# Design review: a nanobody against bleomycin resistance protein

The target is bleomycin resistance protein from Nostoc sp., possibly a single domain of it: MWLTKVDHIQLTYPVEVEEKIVEFYTKILLLPEIEKPLSLKANRGKWYALDNMQLHISREQVKRISSKQHVCFVVTNLDQFKEYLLAYQIEIVPDKQPLKGCERFYIFDPAGNRLEIAKFTEV

The starting nanobody, numbered sequentially along the chain, is: EVQLVESGGGLVQPGGSLTLSCAASGFYFLAFSMAWYRQAPGKKRELVAYIDLMDDTEYMKSVKGRFTISRDNAKNSVYLQMNSLRAEDTAVYYCAAREAYGGREYWGQGTLVTVSS

Predicted starting complex, target first:
Amino acid sequence: MWLTKVDHIQLTYPVEVEEKIVEFYTKILLLPEIEKPLSLKANRGKWYALDNMQLHISREQVKRISSKQHVCFVVTNLDQFKEYLLAYQIEIVPDKQPLKGCERFYIFDPAGNRLEIAKFTEV
Amino acid sequence: EVQLVESGGGLVQPGGSLTLSCAASGFYFLAFSMAWYRQAPGKKRELVAYIDLMDDTEYMKSVKGRFTISRDNAKNSVYLQMNSLRAEDTAVYYCAAREAYGGREYWGQGTLVTVSS
Repeated sequence: MWLTKVDHIQLTYPVEVEEKIVEFYTKILLLPEIEKPLSLKANRGKWYALDNMQLHISREQVKRISSKQHVCFVVTNLDQFKEYLLAYQIEIVPDKQPLKGCERFYIFDPAGNRLEIAKFTEV
Repeated sequence: EVQLVESGGGLVQPGGSLTLSCAASGFYFLAFSMAWYRQAPGKKRELVAYIDLMDDTEYMKSVKGRFTISRDNAKNSVYLQMNSLRAEDTAVYYCAAREAYGGREYWGQGTLVTVSS
């Protein structure tokens, strides 16, 4: 097998939302920050630890369009996490395409990146 | 300065069609859900159509199948295509934006639609 794991995922954001997106991943999602390599510190953004992989957010000032691209985060307690997000006035988009063994909903980070929030069960 | 500017309102006969436009500026458009509301004289303002960041749409029952909301992120614009217009569709139509993160809302000034013979 050639591919073994996902090492990291990178999301981007425009400068207009930098403070909000850093707050979102650092203080609302409570991801532990990790230090960027010295050669990349001028690029702005943050790196985070997430289980056995990393999540990177990076500044990118380009014309953005809506996309079906998204990250799926798995949570241990979907209902508690939904209530937590609602307390921060984050809009919850319900799942319109149910799958067996998957409970999920969608949110957007401050840059408009689509995030799937899911809990999987054995079927 | 945040602006939502509606246009395209006017007088139209029953059964006719009209396209409303809303041009947005002064905020990060891609992080907002967009909606059209309407208010007839002496009535409460009501949600007509809604389009979220996933391009999923919702409509009030009386307009479903006749009205279509769409957005053009390249032009920072949202549209309402109104077909098979009826007298009860007469109202001031408002463009609205709601931030998906934090719940901030912006409103336009409205554009009048009159459906009359």

Every structure and binding outcome here is computed, and none is measured.

## Trial 1: Y28M and L53W

The starting design is the first reference. Its Y28, in CDR1, lies against target P14, V17, R64 and A111, with hydrogen bonds to R64 and the A111 backbone. Its L53, in CDR2, touches target F108.

The variant with Y28M and L53W is predicted to bind less tightly than the reference, and neither edit is kept. It has no reliable pose to inspect. Lost tyrosine hydrogen bonds or crowding by tryptophan could be responsible, but the two cannot be separated.

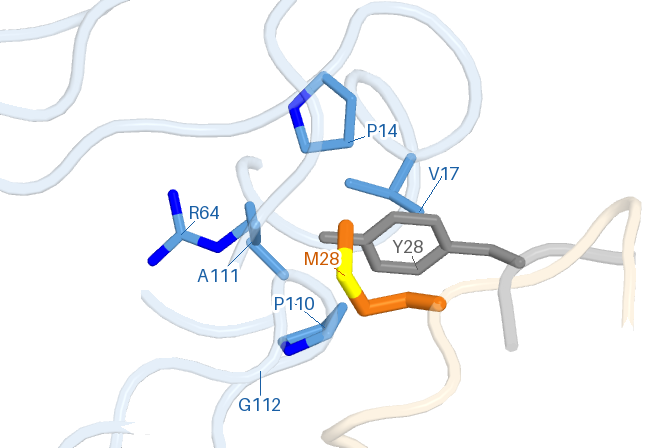
Y28M is shown with the old side chain in gray, the new one in orange, and target P14, V17, R64 and A111 among the residues in blue. These views use one predicted model apiece and draw its polar contacts as dashes; some don't hold up in repeat predictions, and the text doesn't count them.

## Trial 2: R104T

Binder R104, in CDR3, holds a positive charge near the equally positive target K20.

Set against the reference, R104T is the better binder in prediction and becomes the new reference. T104 makes no lasting contact with the target, while binder Y28 picks up target E16. The likely benefit is relief from charge repulsion, which needs no new contact at the edited position.

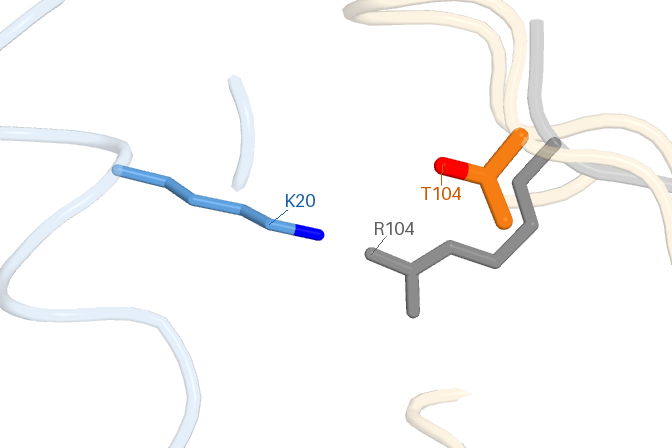
R104T is shown beside target K20.

## Trial 3: E99Q

Binder E99, in CDR3, forms a salt bridge with target K20. Glutamine has nearly the same shape but no charge.

Carrying E99Q, the binder is severely impaired in predicted binding relative to the reference, so E99 stays. The variant cannot be placed on the target with confidence. Losing the charge pair with nothing to compensate is the probable cause.

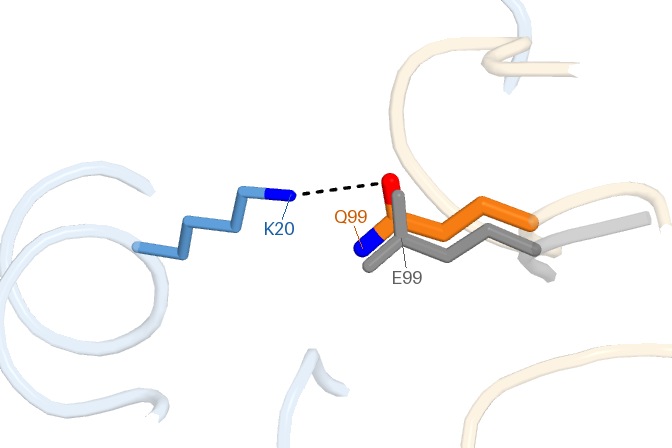
E99Q is shown beside target K20.

## Trial 4: L30Y and M54I

Binder L30, in CDR1, touches target R64. Binder M54, in CDR2, rests on target V93, Y106, F108 and R114.

With L30Y and M54I, computed binding rises above the reference, and both edits carry forward. Y30 spreads over target R64, I65 and G112 and hydrogen-bonds to the I65 backbone, while I54 keeps only F108 and R114. Binder L53 gains target G112 and a backbone hydrogen bond to S66, and binder A100 reaches target F108. Binder Y28 and D56 lose their packing against target E16 and K96, respectively, and binder D52 no longer sits near the like charge of target E91.

Closer fitting around the target's R64 to S66 loop may explain the gain, though neither edit can take the credit alone.

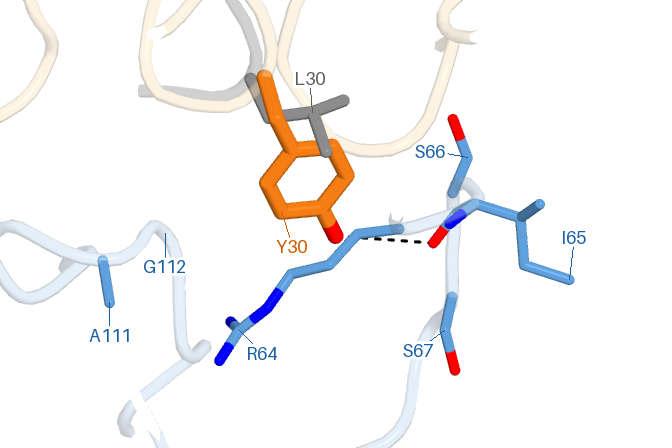
L30Y is shown with target R64, I65, S66 and G112.

## Trial 5: L53R

Binder L53 now sits against target F108 and G112, and its backbone hydrogen-bonds to S66. Arginine makes this side chain longer and charged.

Taken alone, L53R is expected to bind far less tightly than the reference and is dropped. No dependable pose emerges. A charged group is presumably hard to accommodate against this nonpolar patch.

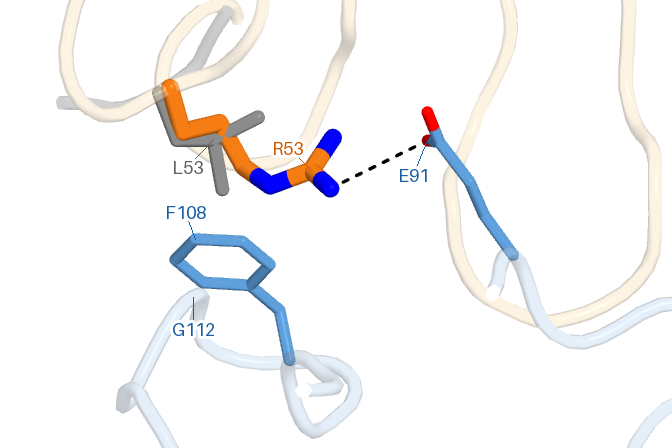
L53R is shown with target E91, F108 and G112.

## Trial 6: L53T

The same leucine, lying on target F108 and G112, becomes a smaller, polar threonine.

Against the reference, L53T comes out far worse in prediction, and leucine stays. The pose is again uncertain. Threonine probably offers too little nonpolar surface, which suggests that being uncharged is not enough here.

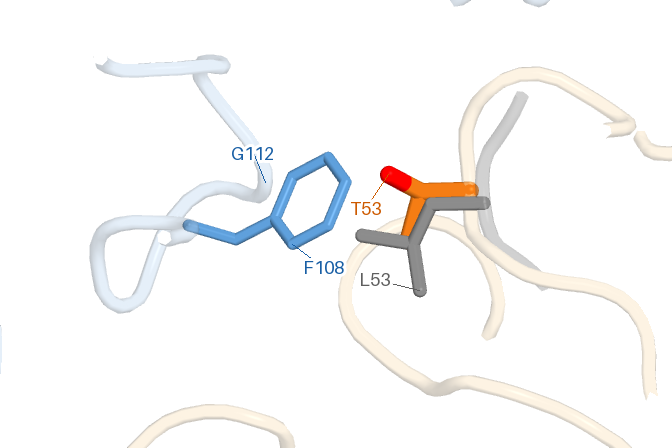
L53T is shown with target F108 and G112.

## Trial 7: Y30K

Binder Y30 covers target R64, I65 and G112 and hydrogen-bonds to the I65 backbone. Lysine replaces its ring with a flexible, positive chain.

Carrying Y30K, the binder falls far below the reference in modelled binding, and the edit is discarded. There is no trustworthy pose, but a reasonable inference is that lysine gives up the ring's packing while bringing like charge toward target K63 and R64.

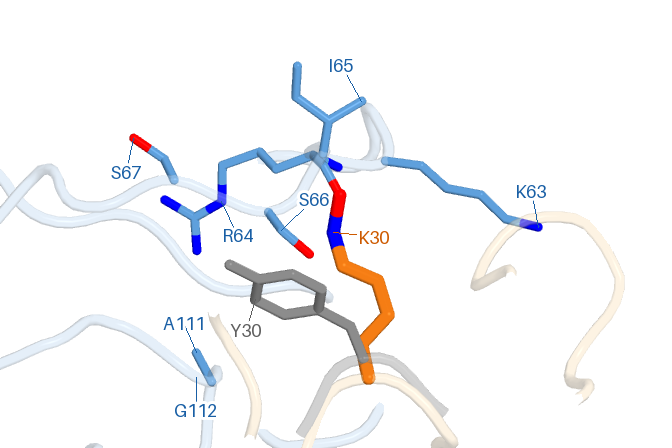
Y30K is shown with target K63, R64, I65 and G112.

## Trial 8: L53I

Binder L53, in contact with target F108 and G112, becomes its isomer isoleucine, which branches nearer the backbone.

L53I takes predicted binding down from the reference and is not kept. I53 retains target F108 and the backbone hydrogen bond to S66 but loses G112. Shape therefore seems to matter even when size and hydrophobicity are preserved.

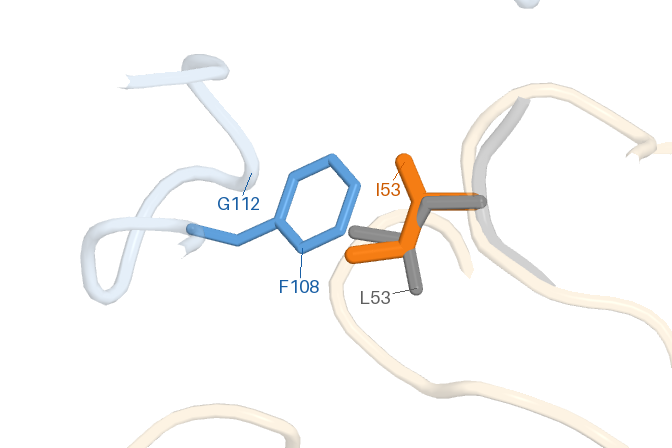
L53I is shown with target F108 and G112.

## Trial 9: Y28W

Binder Y28 rests on target P14, V17 and A111 and hydrogen-bonds to R64 and the A111 backbone. Tryptophan offers a larger ring system without the hydroxyl.

On its own, Y28W is predicted to bind more tightly than the reference and takes its place. W28 keeps that packing and the A111 bond, and it lies against R64 instead of hydrogen-bonding to it. Binder Y101 also gains target D109. The broader aromatic face probably more than repays the lost bond.

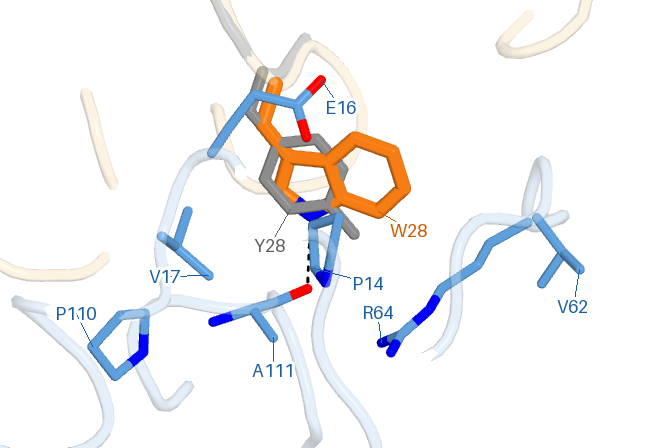
Y28W is shown with target P14, V17, R64 and A111.

## Trial 10: I54R

Binder I54 presents a nonpolar side chain to the target's strand residues F108 and R114.

Compared with the reference, I54R is computed to be far worse, so isoleucine remains. R54 still touches both residues and adds target K68 and a backbone hydrogen bond to S66, but its charge sits near R114. Binder L53, D55 and N73 all lose their hydrogen bonds to S66. Repulsion and the disturbed bonding likely outweigh the added contacts.

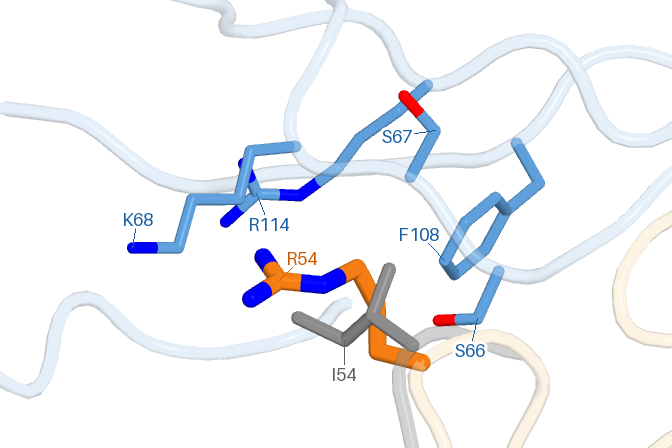
I54R is shown with target S66, K68, F108 and R114.

## Trial 11: Y30Q and E99Y

Binder Y30 lies over target R64, I65 and G112, and binder E99 pairs with target K20.

Carrying Y30Q and E99Y, the binder is about level with the reference in predicted binding, and the reference stands. Q30 trades the ring's packing for a hydrogen bond to the target R64 backbone. Y99 lies against target K20 and P110 and bonds to the P110 backbone. Binder W28 shifts from target R64 to K63, binder N73 bonds to the R64 backbone, and binder Y101 loses target D109.

Tyrosine's contacts may replace the salt bridge in a way that glutamine at 99 cannot. However, one edit could also be masking a loss from the other.

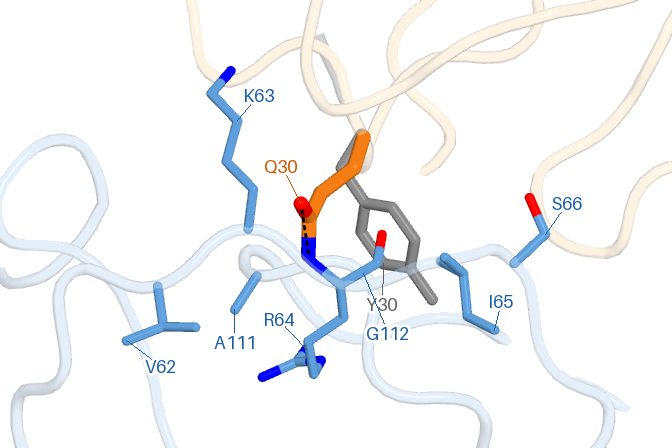
Y30Q is shown with target K63, R64, I65 and G112.

## Trial 12: D56E

Binder D56, in CDR2, only grazes target K96. Glutamate extends the same charge by one carbon.

D56E leaves modelled binding roughly flat against the reference and is not adopted. E56 does form a salt bridge with K96. The cost of shedding water and restraining flexible side chains may cancel its value.

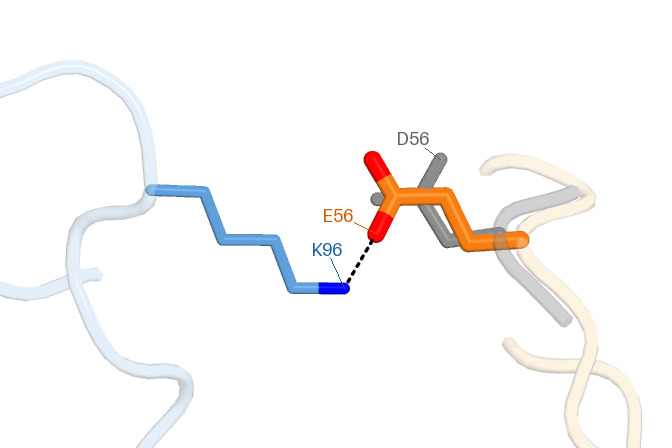
D56E is shown beside target K96.

## Trial 13: Y101L

Binder Y101, in CDR3, nestles among the target's helical K20 and F24 and its loop residues I90, D109 and P110.

Taken alone, Y101L is expected to bind much less tightly than the reference, and tyrosine stays. L101 holds on to F24, I90 and P110 but loses K20 and D109. Leucine is probably too short to fill the site as the flat ring does.

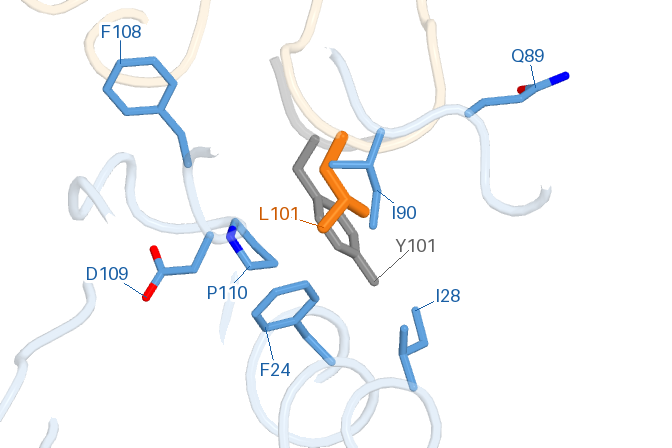
Y101L is shown with target F24, I90, D109 and P110.

## Trial 14: L53I

This edit recurs on a reference that now contains W28. Binder L53 still touches target F108 and G112.

Set against this reference, L53I is again predicted to be worse and is dropped. Target F108 and the S66 bond persist, but G112 is lost, and binder Y101 parts from target D109. The repeat supports a local preference for leucine's shape, whichever of the two aromatics occupies position 28.

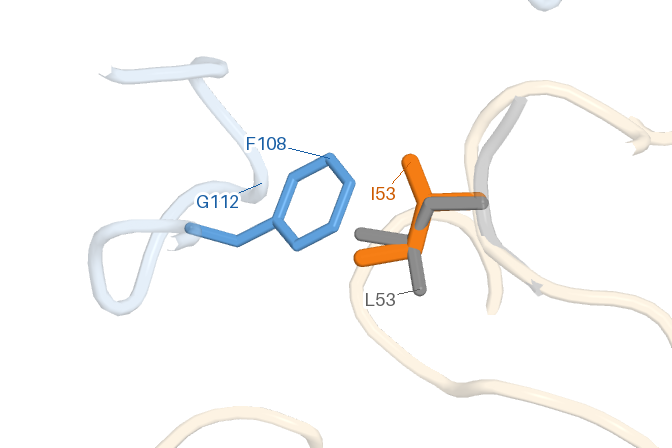
L53I is shown beside target F108 and G112.

## Trial 15: L53P

Proline puts a compact, rigid ring in place of the binder leucine that spans target F108 and G112.

Carrying L53P, the binder is weaker than the reference in computed binding, so L53 remains. As with isoleucine, target F108 and the S66 bond survive, while G112 and binder Y101's contact with target D109 are lost. Proline seems to be another nonpolar residue that covers only part of the patch.

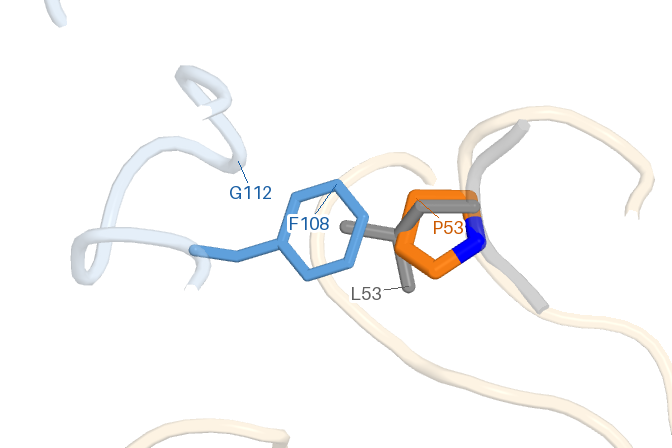
L53P is shown with target F108 and G112.

## Trial 16: Y30E and Y101Q

Binder Y30 touches target R64, I65 and G112, while binder Y101 touches target K20, F24, I90, D109 and P110.

Y30E and Y101Q together send predicted binding far below the reference, and neither is kept. E30 gives up the ring's contacts for a salt bridge and packing with target K63 and a hydrogen bond to the R64 backbone. Q101 retains only F24, I90 and P110. Binder N73 gains a bond to the R64 backbone, but binder W28 loses R64 and binder L53 loses its S66 bond.

Q101 sheds the same contacts as L101, making it a plausible cause, although this pair does not isolate it.

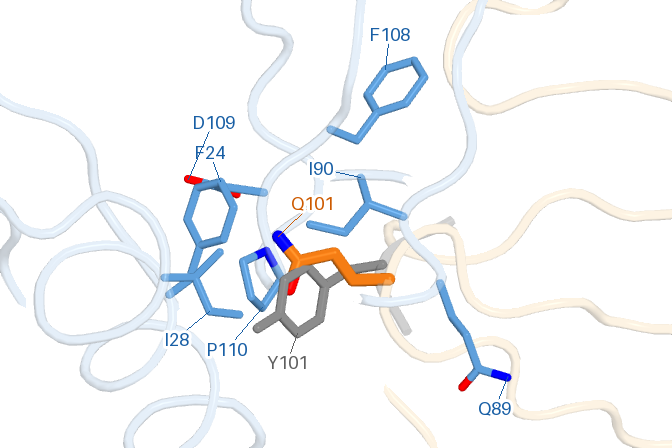
Y101Q is shown with target F24, I90, D109 and P110.

## Trial 17: G103H

Binder G103, in CDR3, has no side chain and only brushes target Q89.

Taken alone, G103H is predicted to bind more tightly than the reference and is kept. H103 lies against Q89 and hydrogen-bonds to its backbone. Binder Y101 gains a backbone-to-backbone bond with target E91, while binder I54 loses target F108. Firmer anchoring of CDR3 along the target's Q89 to E91 loop is the likely benefit.

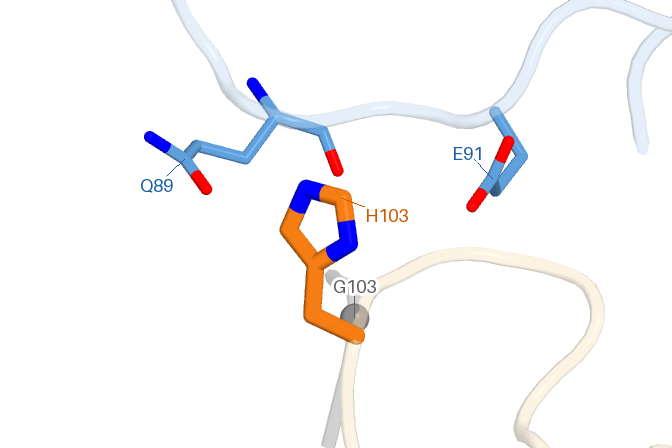
G103H is shown with target Q89 and E91.

## The resulting design

The best design overall carries Y28W, L30Y, M54I, G103H and R104T. It has a confidently modelled interface and is predicted to bind far better than the start.

Its sequence is: EVQLVESGGGLVQPGGSLTLSCAASGFWFYAFSMAWYRQAPGKKRELVAYIDLIDDTEYMKSVKGRFTISRDNAKNSVYLQMNSLRAEDTAVYYCAAREAYGHTEYWGQGTLVTVSS

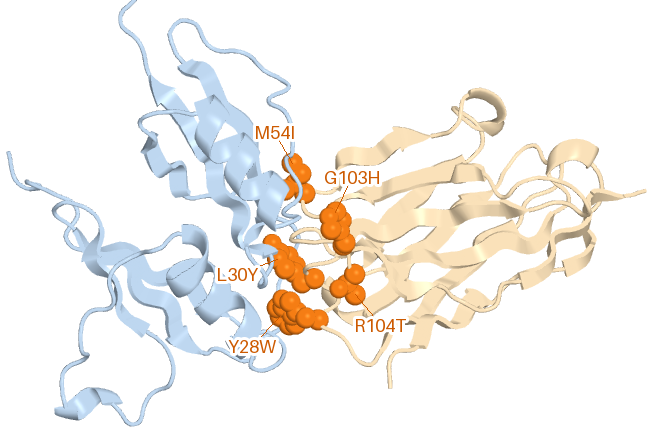
The whole final complex is shown with the target in pale blue, the binder in pale orange, and side chains that differ from the start as orange spheres.

## What this target wants from a binder

The predictions favor aromatics in CDR1: tryptophan at 28 against target P14, V17, R64 and A111, and tyrosine at 30 against R64 and G112, though the latter's gain is seen only alongside M54I. In CDR2 they favor leucine at 53, spanning target F108 and G112. Isoleucine and proline fall short there, and threonine and arginine fall much further. Position 54 suits a nonpolar residue that preserves the hydrogen bonds from binder L53, D55 and N73 to target S66.

In CDR3 they favor tyrosine at 101 among target F24, I90, D109 and P110, histidine at 103 against target Q89, and glutamate at 99 paired with target K20. Tyrosine at 99 may be an alternative, but glutamine is strongly disfavored.

The predictions argue against shrinking Y101 and against positive charge at binder positions 30, 53, 54 and 104, most of which face target lysines or arginines. An added salt bridge, as at 56, need not help. They more often reward close packing, hydrogen bonds to the target's backbone and the removal of repulsion.